# A minibinder for the molybdopterin synthase sulfur carrier subunit

The target is the molybdopterin synthase sulfur carrier subunit from an unclassified Hyphomonas.

Target sequence: MAKGKILFFGKLSDLAGANEWPMPEFDGDLPATRFIAHICQTRPDLAAVLSEQQNRICVNHEIHPAAATLRISSEDEVAFIPPMSGG

Starting binder sequence: MSEDIVVVKVKPRVRNPEDILEALKKAAKKIGIDLSGVKVSDLLITSSKKKKSYLVGIDLENFLGEGEDVTLVFILNLKKKTVQIYRAGR

Predicted starting complex, target first:
Amino acid sequence: MAKGKILFFGKLSDLAGANEWPMPEFDGDLPATRFIAHICQTRPDLAAVLSEQQNRICVNHEIHPAAATLRISSEDEVAFIPPMSGG
Amino acid sequence: MSEDIVVVKVKPRVRNPEDILEALKKAAKKIGIDLSGVKVSDLLITSSKKKKSYLVGIDLENFLGEGEDVTLVFILNLKKKTVQIYRAGR
């Protein structure tokens, strides 16, 4: 179990089955898409939902648009946030 | 640059989770969001000692009386003295 953690907000926590997952051990950094695939190895349905570009990803308490250029290490706190509600 | 995040300046003094909630209520009120009915038990809170910040989620029903359920996500930053507010669909 690494130092980081994985968090889910709103409907994403219902889909994940918890508000928080432990961070797995892995070396170096992964692109966000590879990170999502890694943590969702047994849940390809969830991997697809977490990868949607309308989500936001919060890394170490900084909110980013969908994860195209983010790199994630096992020491990061990563939170998946649903798309912005209607405006 | 994200236009869906509102940043509010605050003067927080945080010693316990109730202080976190108070800071969020004050920040939200400045932009017209009423959290008066929210309790600490309604919060999902994580902290970063390195950044001296809290990431907080609150699920709300019938937000602003508009029939929409939302998740509000806050980042309370004690160094910057700000609250970032993001309104997510639930």

All structures and changes in binding described here are computational predictions, unconfirmed by measurement.

## The central strands and nearby loops

The first variant changes the binder's isoleucine 5 to valine, threonine 46 to leucine, lysine 51 to asparagine and glycine 57 to leucine. Predicted affinity falls far below that of the starting design, which remains the reference. No reliable complex emerges, so the new contacts are unknown. Leucine cannot reproduce Thr46's hydrogen bond to target Glu77, nor asparagine Lys51's salt bridge to target Glu62, and Leu57 may crowd target Phe9.

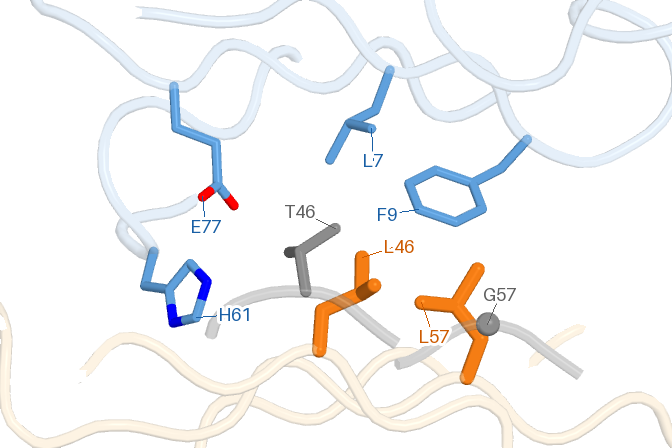
Threonine 46 to leucine and glycine 57 to leucine near target Leu7, Phe9, His61 and Glu77, with old side chains gray, new ones orange and target residues blue. In every panel, a dashed line is a polar contact in that particular model; the text goes by what most predictions agree on, which may be fewer bonds.

With aspartate 4 to leucine, lysine 50 to glycine, serine 53 to threonine and glutamate 68 to lysine applied, binding is predicted to be reduced. Thr53 keeps serine's hydrogen bond to target His61 and adds packing against it. Leu4, however, gives up a salt bridge to target Arg56 and contact with target Met84, a plausible cost. Neither Gly50 nor Lys68 engages the target.

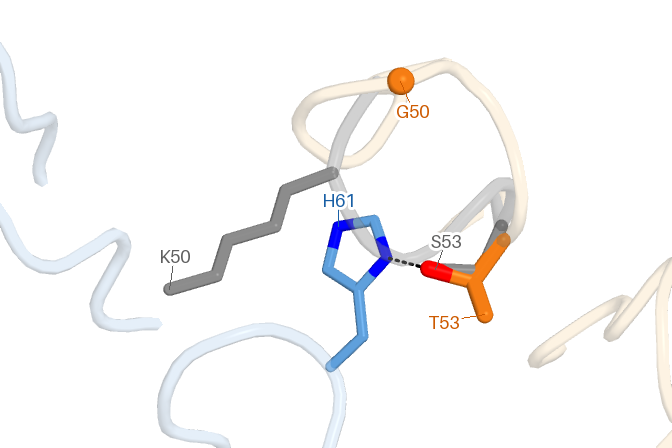
Serine 53 to threonine and lysine 50 to glycine, shown with target His61.

## Strand 5 and the target's tail

The next variant combines isoleucine 5 to tyrosine, aspartate 59 to tyrosine, alanine 88 to isoleucine and glycine 89 to serine, and its modelled grip loosens greatly. Neither tyrosine finds a lasting partner, and position 5 loses target Ile63. In strand 5, Ile88 reaches target Ile81 as well as Pro82, but Ser89 lacks glycine's backbone hydrogen bond to target Pro83. Larger side chains may hinder the close approach that backbone pairing needs.

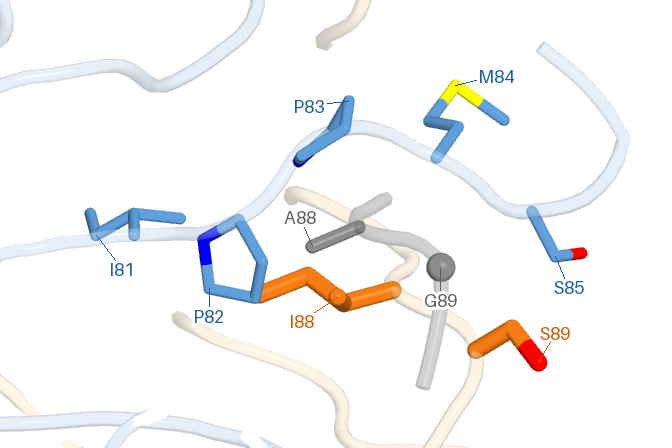
Alanine 88 to isoleucine and glycine 89 to serine beside target Ile81 through Ser85.

With serine 2 to alanine, isoleucine 5 to alanine and arginine 87 to asparagine, the binder is expected to bind less avidly. Ala5 seems too short to reach target Ile63, which Ala2 only grazes. Asn87 preserves the backbone pairing with target Ser85 but drops arginine's other contacts with it.

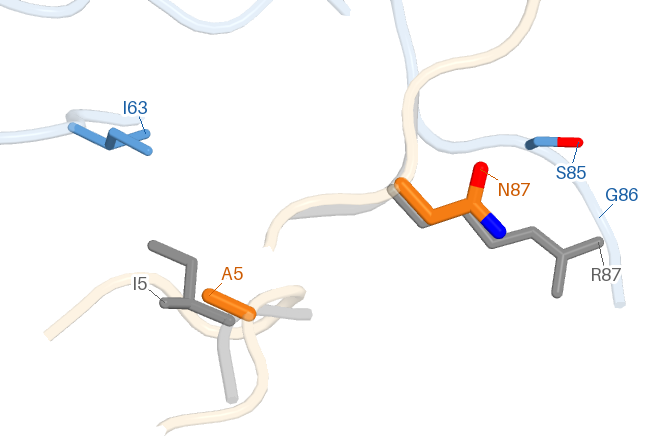
Arginine 87 to asparagine and isoleucine 5 to alanine, with target Ile63, Ser85 and Gly86.

For valine 70 to threonine, tyrosine 86 to phenylalanine and alanine 88 to phenylalanine, computed affinity is much lower than the reference's. Tyr86 lies against target Arg56, Ile81 and Met84 and hydrogen-bonds to the backbone of target Pro82 and Met84. Phe86, lacking the hydroxyl, contacts target Ile63 instead. Phe88 shifts from target Pro82 to Pro83 and Met84, Arg87 loses its bonds to target Ser85, and Thr70 makes no stable contact. The strand appears to have slipped against the tail.

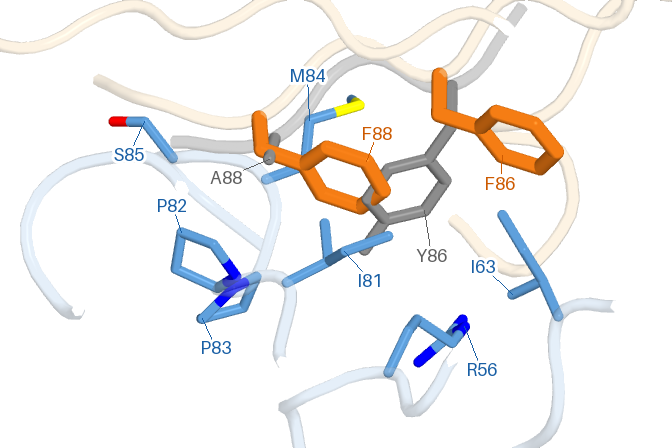
Tyrosine 86 and alanine 88, each to phenylalanine, among target Arg56, Ile63 and Ile81 through Ser85.

## The surface around target His61

Here isoleucine 5 to valine, lysine 51 to phenylalanine, isoleucine 75 to phenylalanine and glycine 89 to alanine sharply lower predicted binding. Val5 still meets target Ile63, and Ala89 keeps its backbone bond to target Pro83. Phe51 rests on target Asn60 but forfeits both the hydrogen bond to its backbone and the salt bridge to target Glu62. Phe75 adds target Cys58 to its contacts with His61 and Ile63, while binder Leu55 loses that cysteine, suggesting that the ring displaces existing packing.

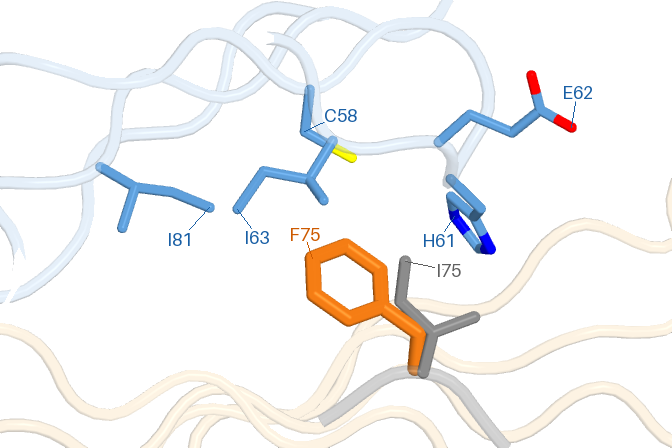
Isoleucine 75 to phenylalanine, with target Cys58, His61, Glu62, Ile63 and Ile81.

With isoleucine 5 to glutamate, lysine 51 to leucine, arginine 87 to histidine and alanine 88 to threonine introduced, predicted affinity drops steeply. Leu51 lies against target Asn60 and His61 but cannot replace lysine's polar bonds. Charged Glu5 scarcely meets the hydrophobic target Ile63, and His87 no longer pairs with target Ser85. Thr88 stays on target Pro82, although binder Tyr86 loses its bond to that proline's backbone.

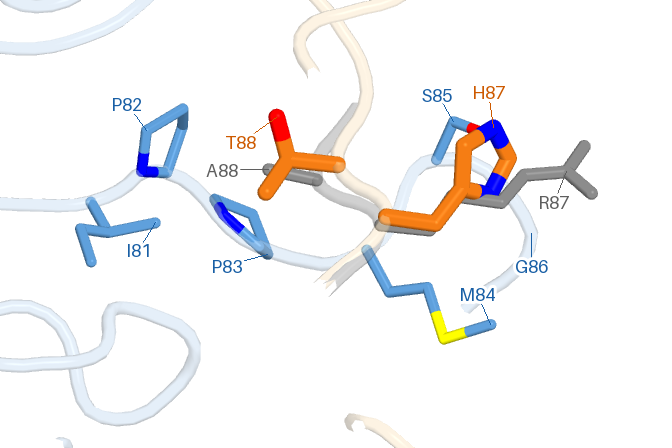
Alanine 88 to threonine and arginine 87 to histidine along target Ile81 through Gly86.

With tyrosine 54 to phenylalanine, isoleucine 75 to phenylalanine and arginine 90 to asparagine applied, modelled binding is greatly reduced. Position 54 remains at the fringe of target His61, Phe75 again reaches target Cys58, and Asn90 gains contact with target Gly10 and a hydrogen bond to the backbone of target Lys11. These contacts do not explain the decline, though the recurrence of Phe75 makes its bulk a suspect.

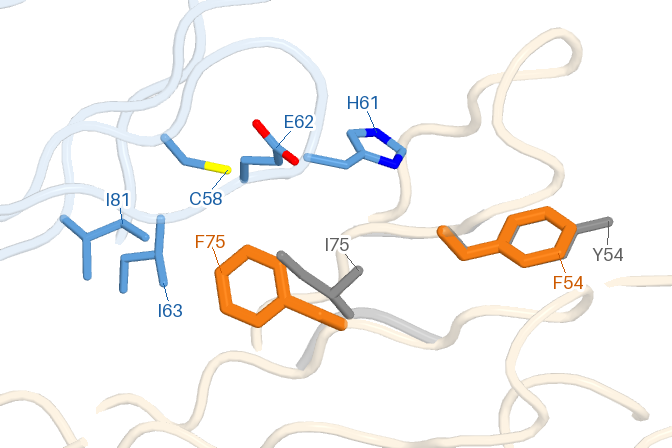
Isoleucine 75 and tyrosine 54, each to phenylalanine, near target Cys58, His61, Glu62, Ile63 and Ile81.

The predicted grip of the variant carrying aspartate 4 to tyrosine, lysine 51 to tyrosine, glycine 57 to tryptophan and aspartate 59 to phenylalanine loosens severely. It has no dependable placement on the target. The edits remove the charges behind the salt bridges to target Arg56 and Glu62, and put a large ring where glycine just brushed target Phe9. Either change could contribute.

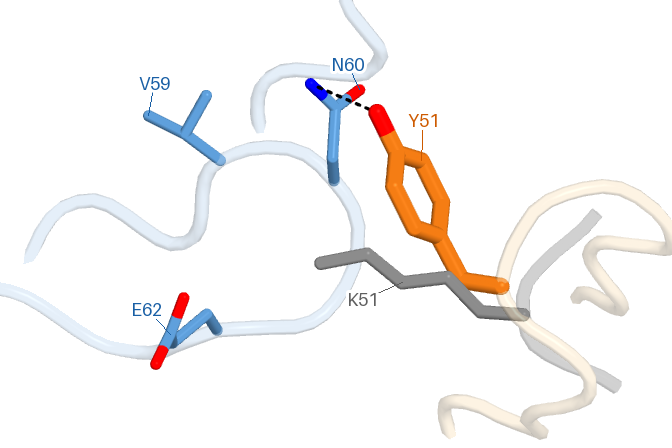
Lysine 51 to tyrosine, shown with target Val59, Asn60 and Glu62.

With serine 2 to methionine, threonine 46 to valine and serine 48 to phenylalanine, the binder is predicted to bind less avidly. Valine resembles threonine in shape and keeps contact with target Leu7, but has no hydroxyl to offer target Glu77. Phe48 extends from target His61 onto Asn60, against which binder Lys51 no longer packs. Met2 stays clear of the target. Added hydrophobic contact apparently fails to repay the lost bond.

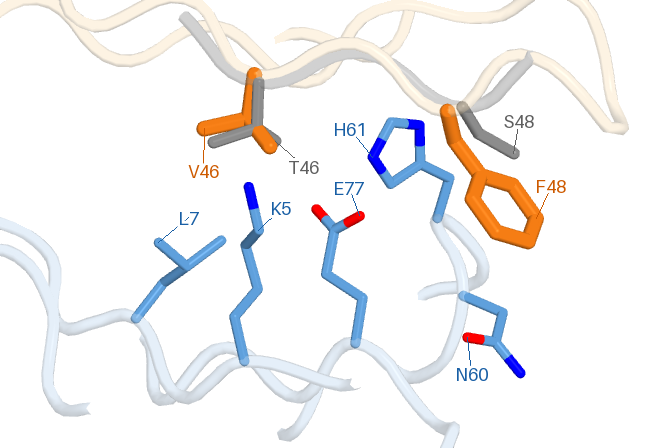
Threonine 46 to valine and serine 48 to phenylalanine, with target Lys5, Leu7, Asn60, His61 and Glu77.

## Strand 2 and the binder's N-terminus

For methionine 1 to phenylalanine, leucine 44 to arginine and arginine 87 to valine, computed affinity is higher, and this variant becomes the reference. Arg44 retains leucine's packing on target Phe9 and Asn19 and adds hydrogen bonds to the backbone of target Phe8 and Asn19. Its long aliphatic stem and polar tip suit both roles, a likely but unisolated source of the gain. Val87 exchanges the bonds to target Ser85 for packing on target Met84, and binder Gly89 gains backbone pairing with target Lys11. Phe1 has no lasting contact.

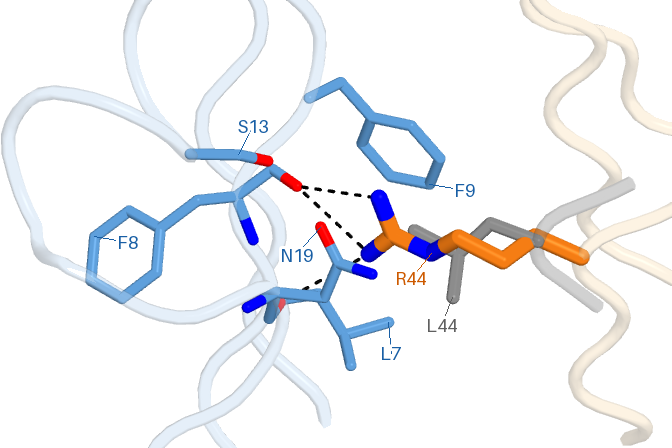
Leucine 44 to arginine beside target Leu7, Phe8, Phe9, Ser13 and Asn19.

Here serine 53 to asparagine, tyrosine 54 to asparagine, valine 70 to isoleucine and isoleucine 75 to histidine lower predicted binding far below the new reference. The complex cannot be modelled with confidence. Ser53 and Ile75 both engage target His61 in the reference, so a longer side chain at the first and a polar ring at the second may disturb that fit.

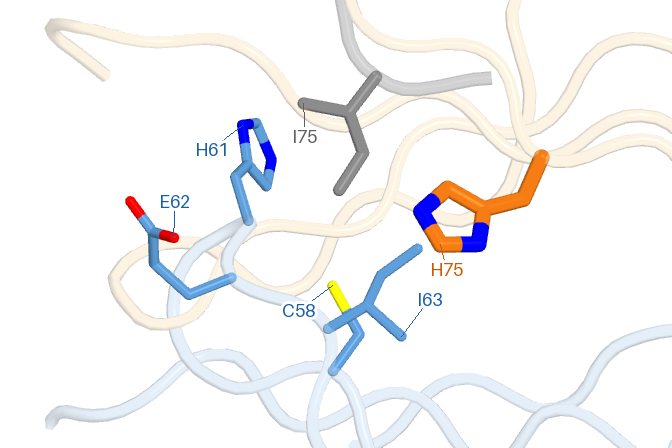
Isoleucine 75 to histidine, with the variant laid onto the earlier design's pose, near target Cys58, His61, Glu62 and Ile63.

With glutamate 3 to asparagine, threonine 46 to serine, serine 53 to threonine and glutamate 61 to aspartate introduced, predicted affinity rises, and all four edits join the reference. Where Glu3 had no partner, Asn3 bonds through its backbone to target Arg56, lies against target Pro83 and hydrogen-bonds to the backbone of target Met84. Ser46 keeps a hydrogen bond to target Glu77 and trades one to target His61 for one to Lys5. Thr53 again adds packing on target His61, while Asp61 makes no contact. Since Thr53 also appeared in a variant predicted to be weaker, its own contribution is uncertain.

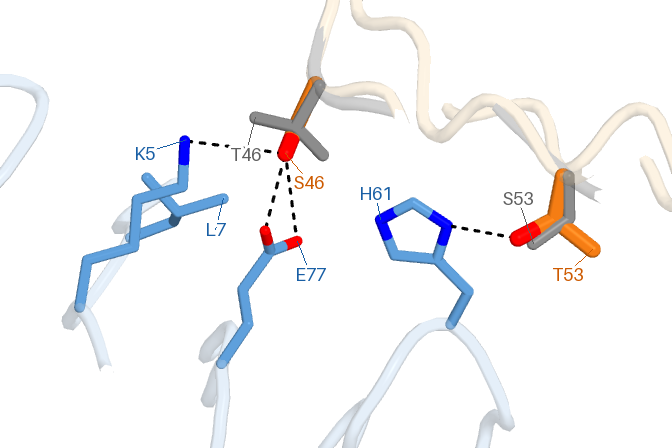
Threonine 46 to serine and serine 53 to threonine, with target Lys5, Leu7, His61 and Glu77.

With lysine 25 to arginine, lysine 29 to serine and serine 47 to proline applied, predicted binding is roughly maintained, and the reference stands. The first two positions lie in the binder's helix, without target contacts, and position 47 only skims target His61 before and after. Elsewhere, small gains at target His61 and Met84 may offset the loss of binder Tyr86's bond to target Pro82.

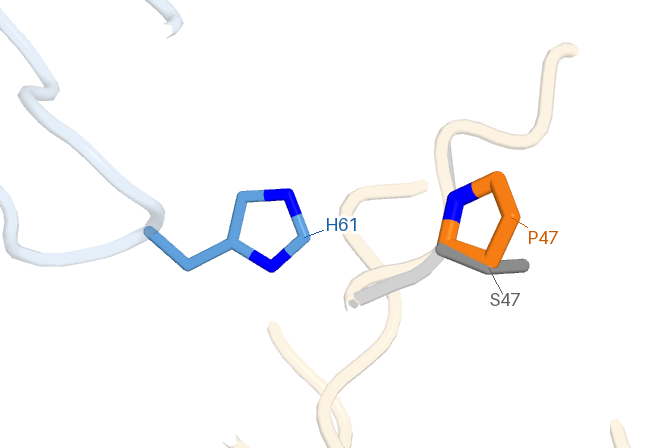
Serine 47 to proline next to target His61.

## Strands 4 and 5 at target Phe9 and Ile81

The modelled grip of the variant with lysine 51 to arginine, threonine 53 to serine, valine 73 to isoleucine and valine 87 to proline loosens. Ser53, Ile73 and Pro87 keep their predecessors' partners: target His61, Phe9 with Ile81, and Met84, respectively. Arg51, though still positive, merely rests on target Asn60, without lysine's hydrogen bond or salt bridge, which suggests that geometry matters as well as charge. Binder Asn3 also loses contact with target Pro83.

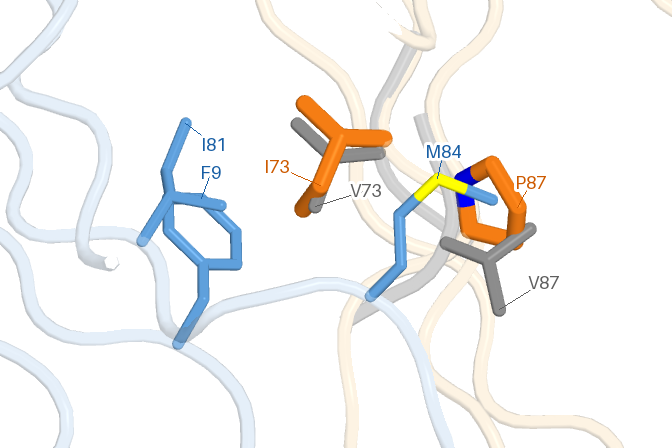
Valine 73 to isoleucine and valine 87 to proline, with target Phe9, Ile81 and Met84.

With valine 73 to leucine, valine 87 to arginine, alanine 88 to isoleucine and glycine 89 to alanine, the binder is expected to bind far less avidly. Leu73 keeps target Phe9 and Ile81, Arg87 adds a hydrogen bond to target Ser85, and Ile88 again reaches target Ile81. Yet Ala89 loses both backbone pairings, with target Lys11 and Pro83, and binder Asn3 and Tyr86 lose their contacts with target Arg56. Alanine at 89 kept the Pro83 bond earlier, when Ala88 was intact, so the combined bulk may be responsible.

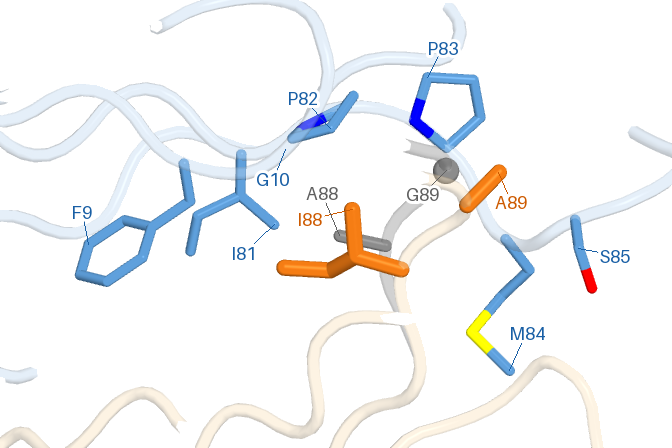
Glycine 89 to alanine and alanine 88 to isoleucine, with target Phe9, Gly10 and Ile81 through Ser85.

## What the predictions favor

The best design carries Phe1, Asn3, Arg44, Ser46, Thr53, Asp61 and Val87 on the starting sequence. It is predicted to bind far better than the start, through a confidently modelled interface.

Final binder sequence: FSNDIVVVKVKPRVRNPEDILEALKKAAKKIGIDLSGVKVSDLRISSSKKKKTYLVGIDLDNFLGEGEDVTLVFILNLKKKTVQIYVAGR

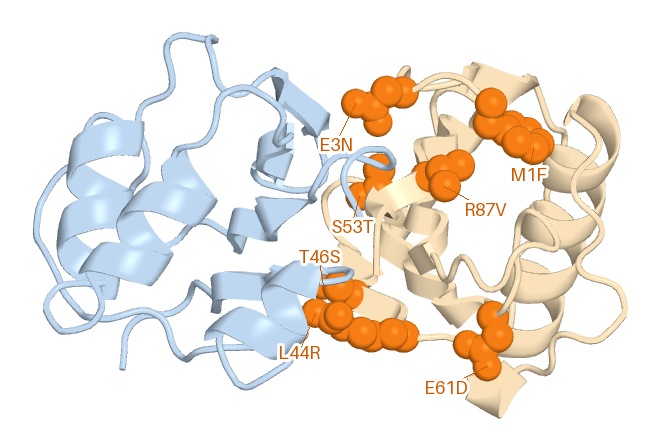
The whole final complex, with the target pale blue, the binder pale orange and side chains that differ from the start as orange spheres.

Because edits always came in groups, the preferences at single positions are inferences. The predictions favor a core of aliphatic binder residues, Ile5, Leu55, Val73 and Ile75, covering target Phe9, His61, Ile81 and Ile63. Around it they favor well-placed polar groups: arginine at 44 for the backbone of target Phe8 and Asn19, a small hydroxyl at 46 for target Glu77, lysine at 51 for target Asn60 and Glu62, and threonine or serine at 53 for target His61. Along the target's tail they favor Asn3, Tyr86 with its hydroxyl, and Val87, followed by the small Ala88 and Gly89, which appear to let the backbones meet.

The changes to avoid are those that repeatedly accompany weaker predicted binding: bulk at binder positions 57, 88 and 89, a ring at 75, a nonpolar residue at 46, and replacement of Asp4, Ile5 or Lys51. On this target, extra hydrophobic contact seems a poor exchange for an established hydrogen bond or salt bridge.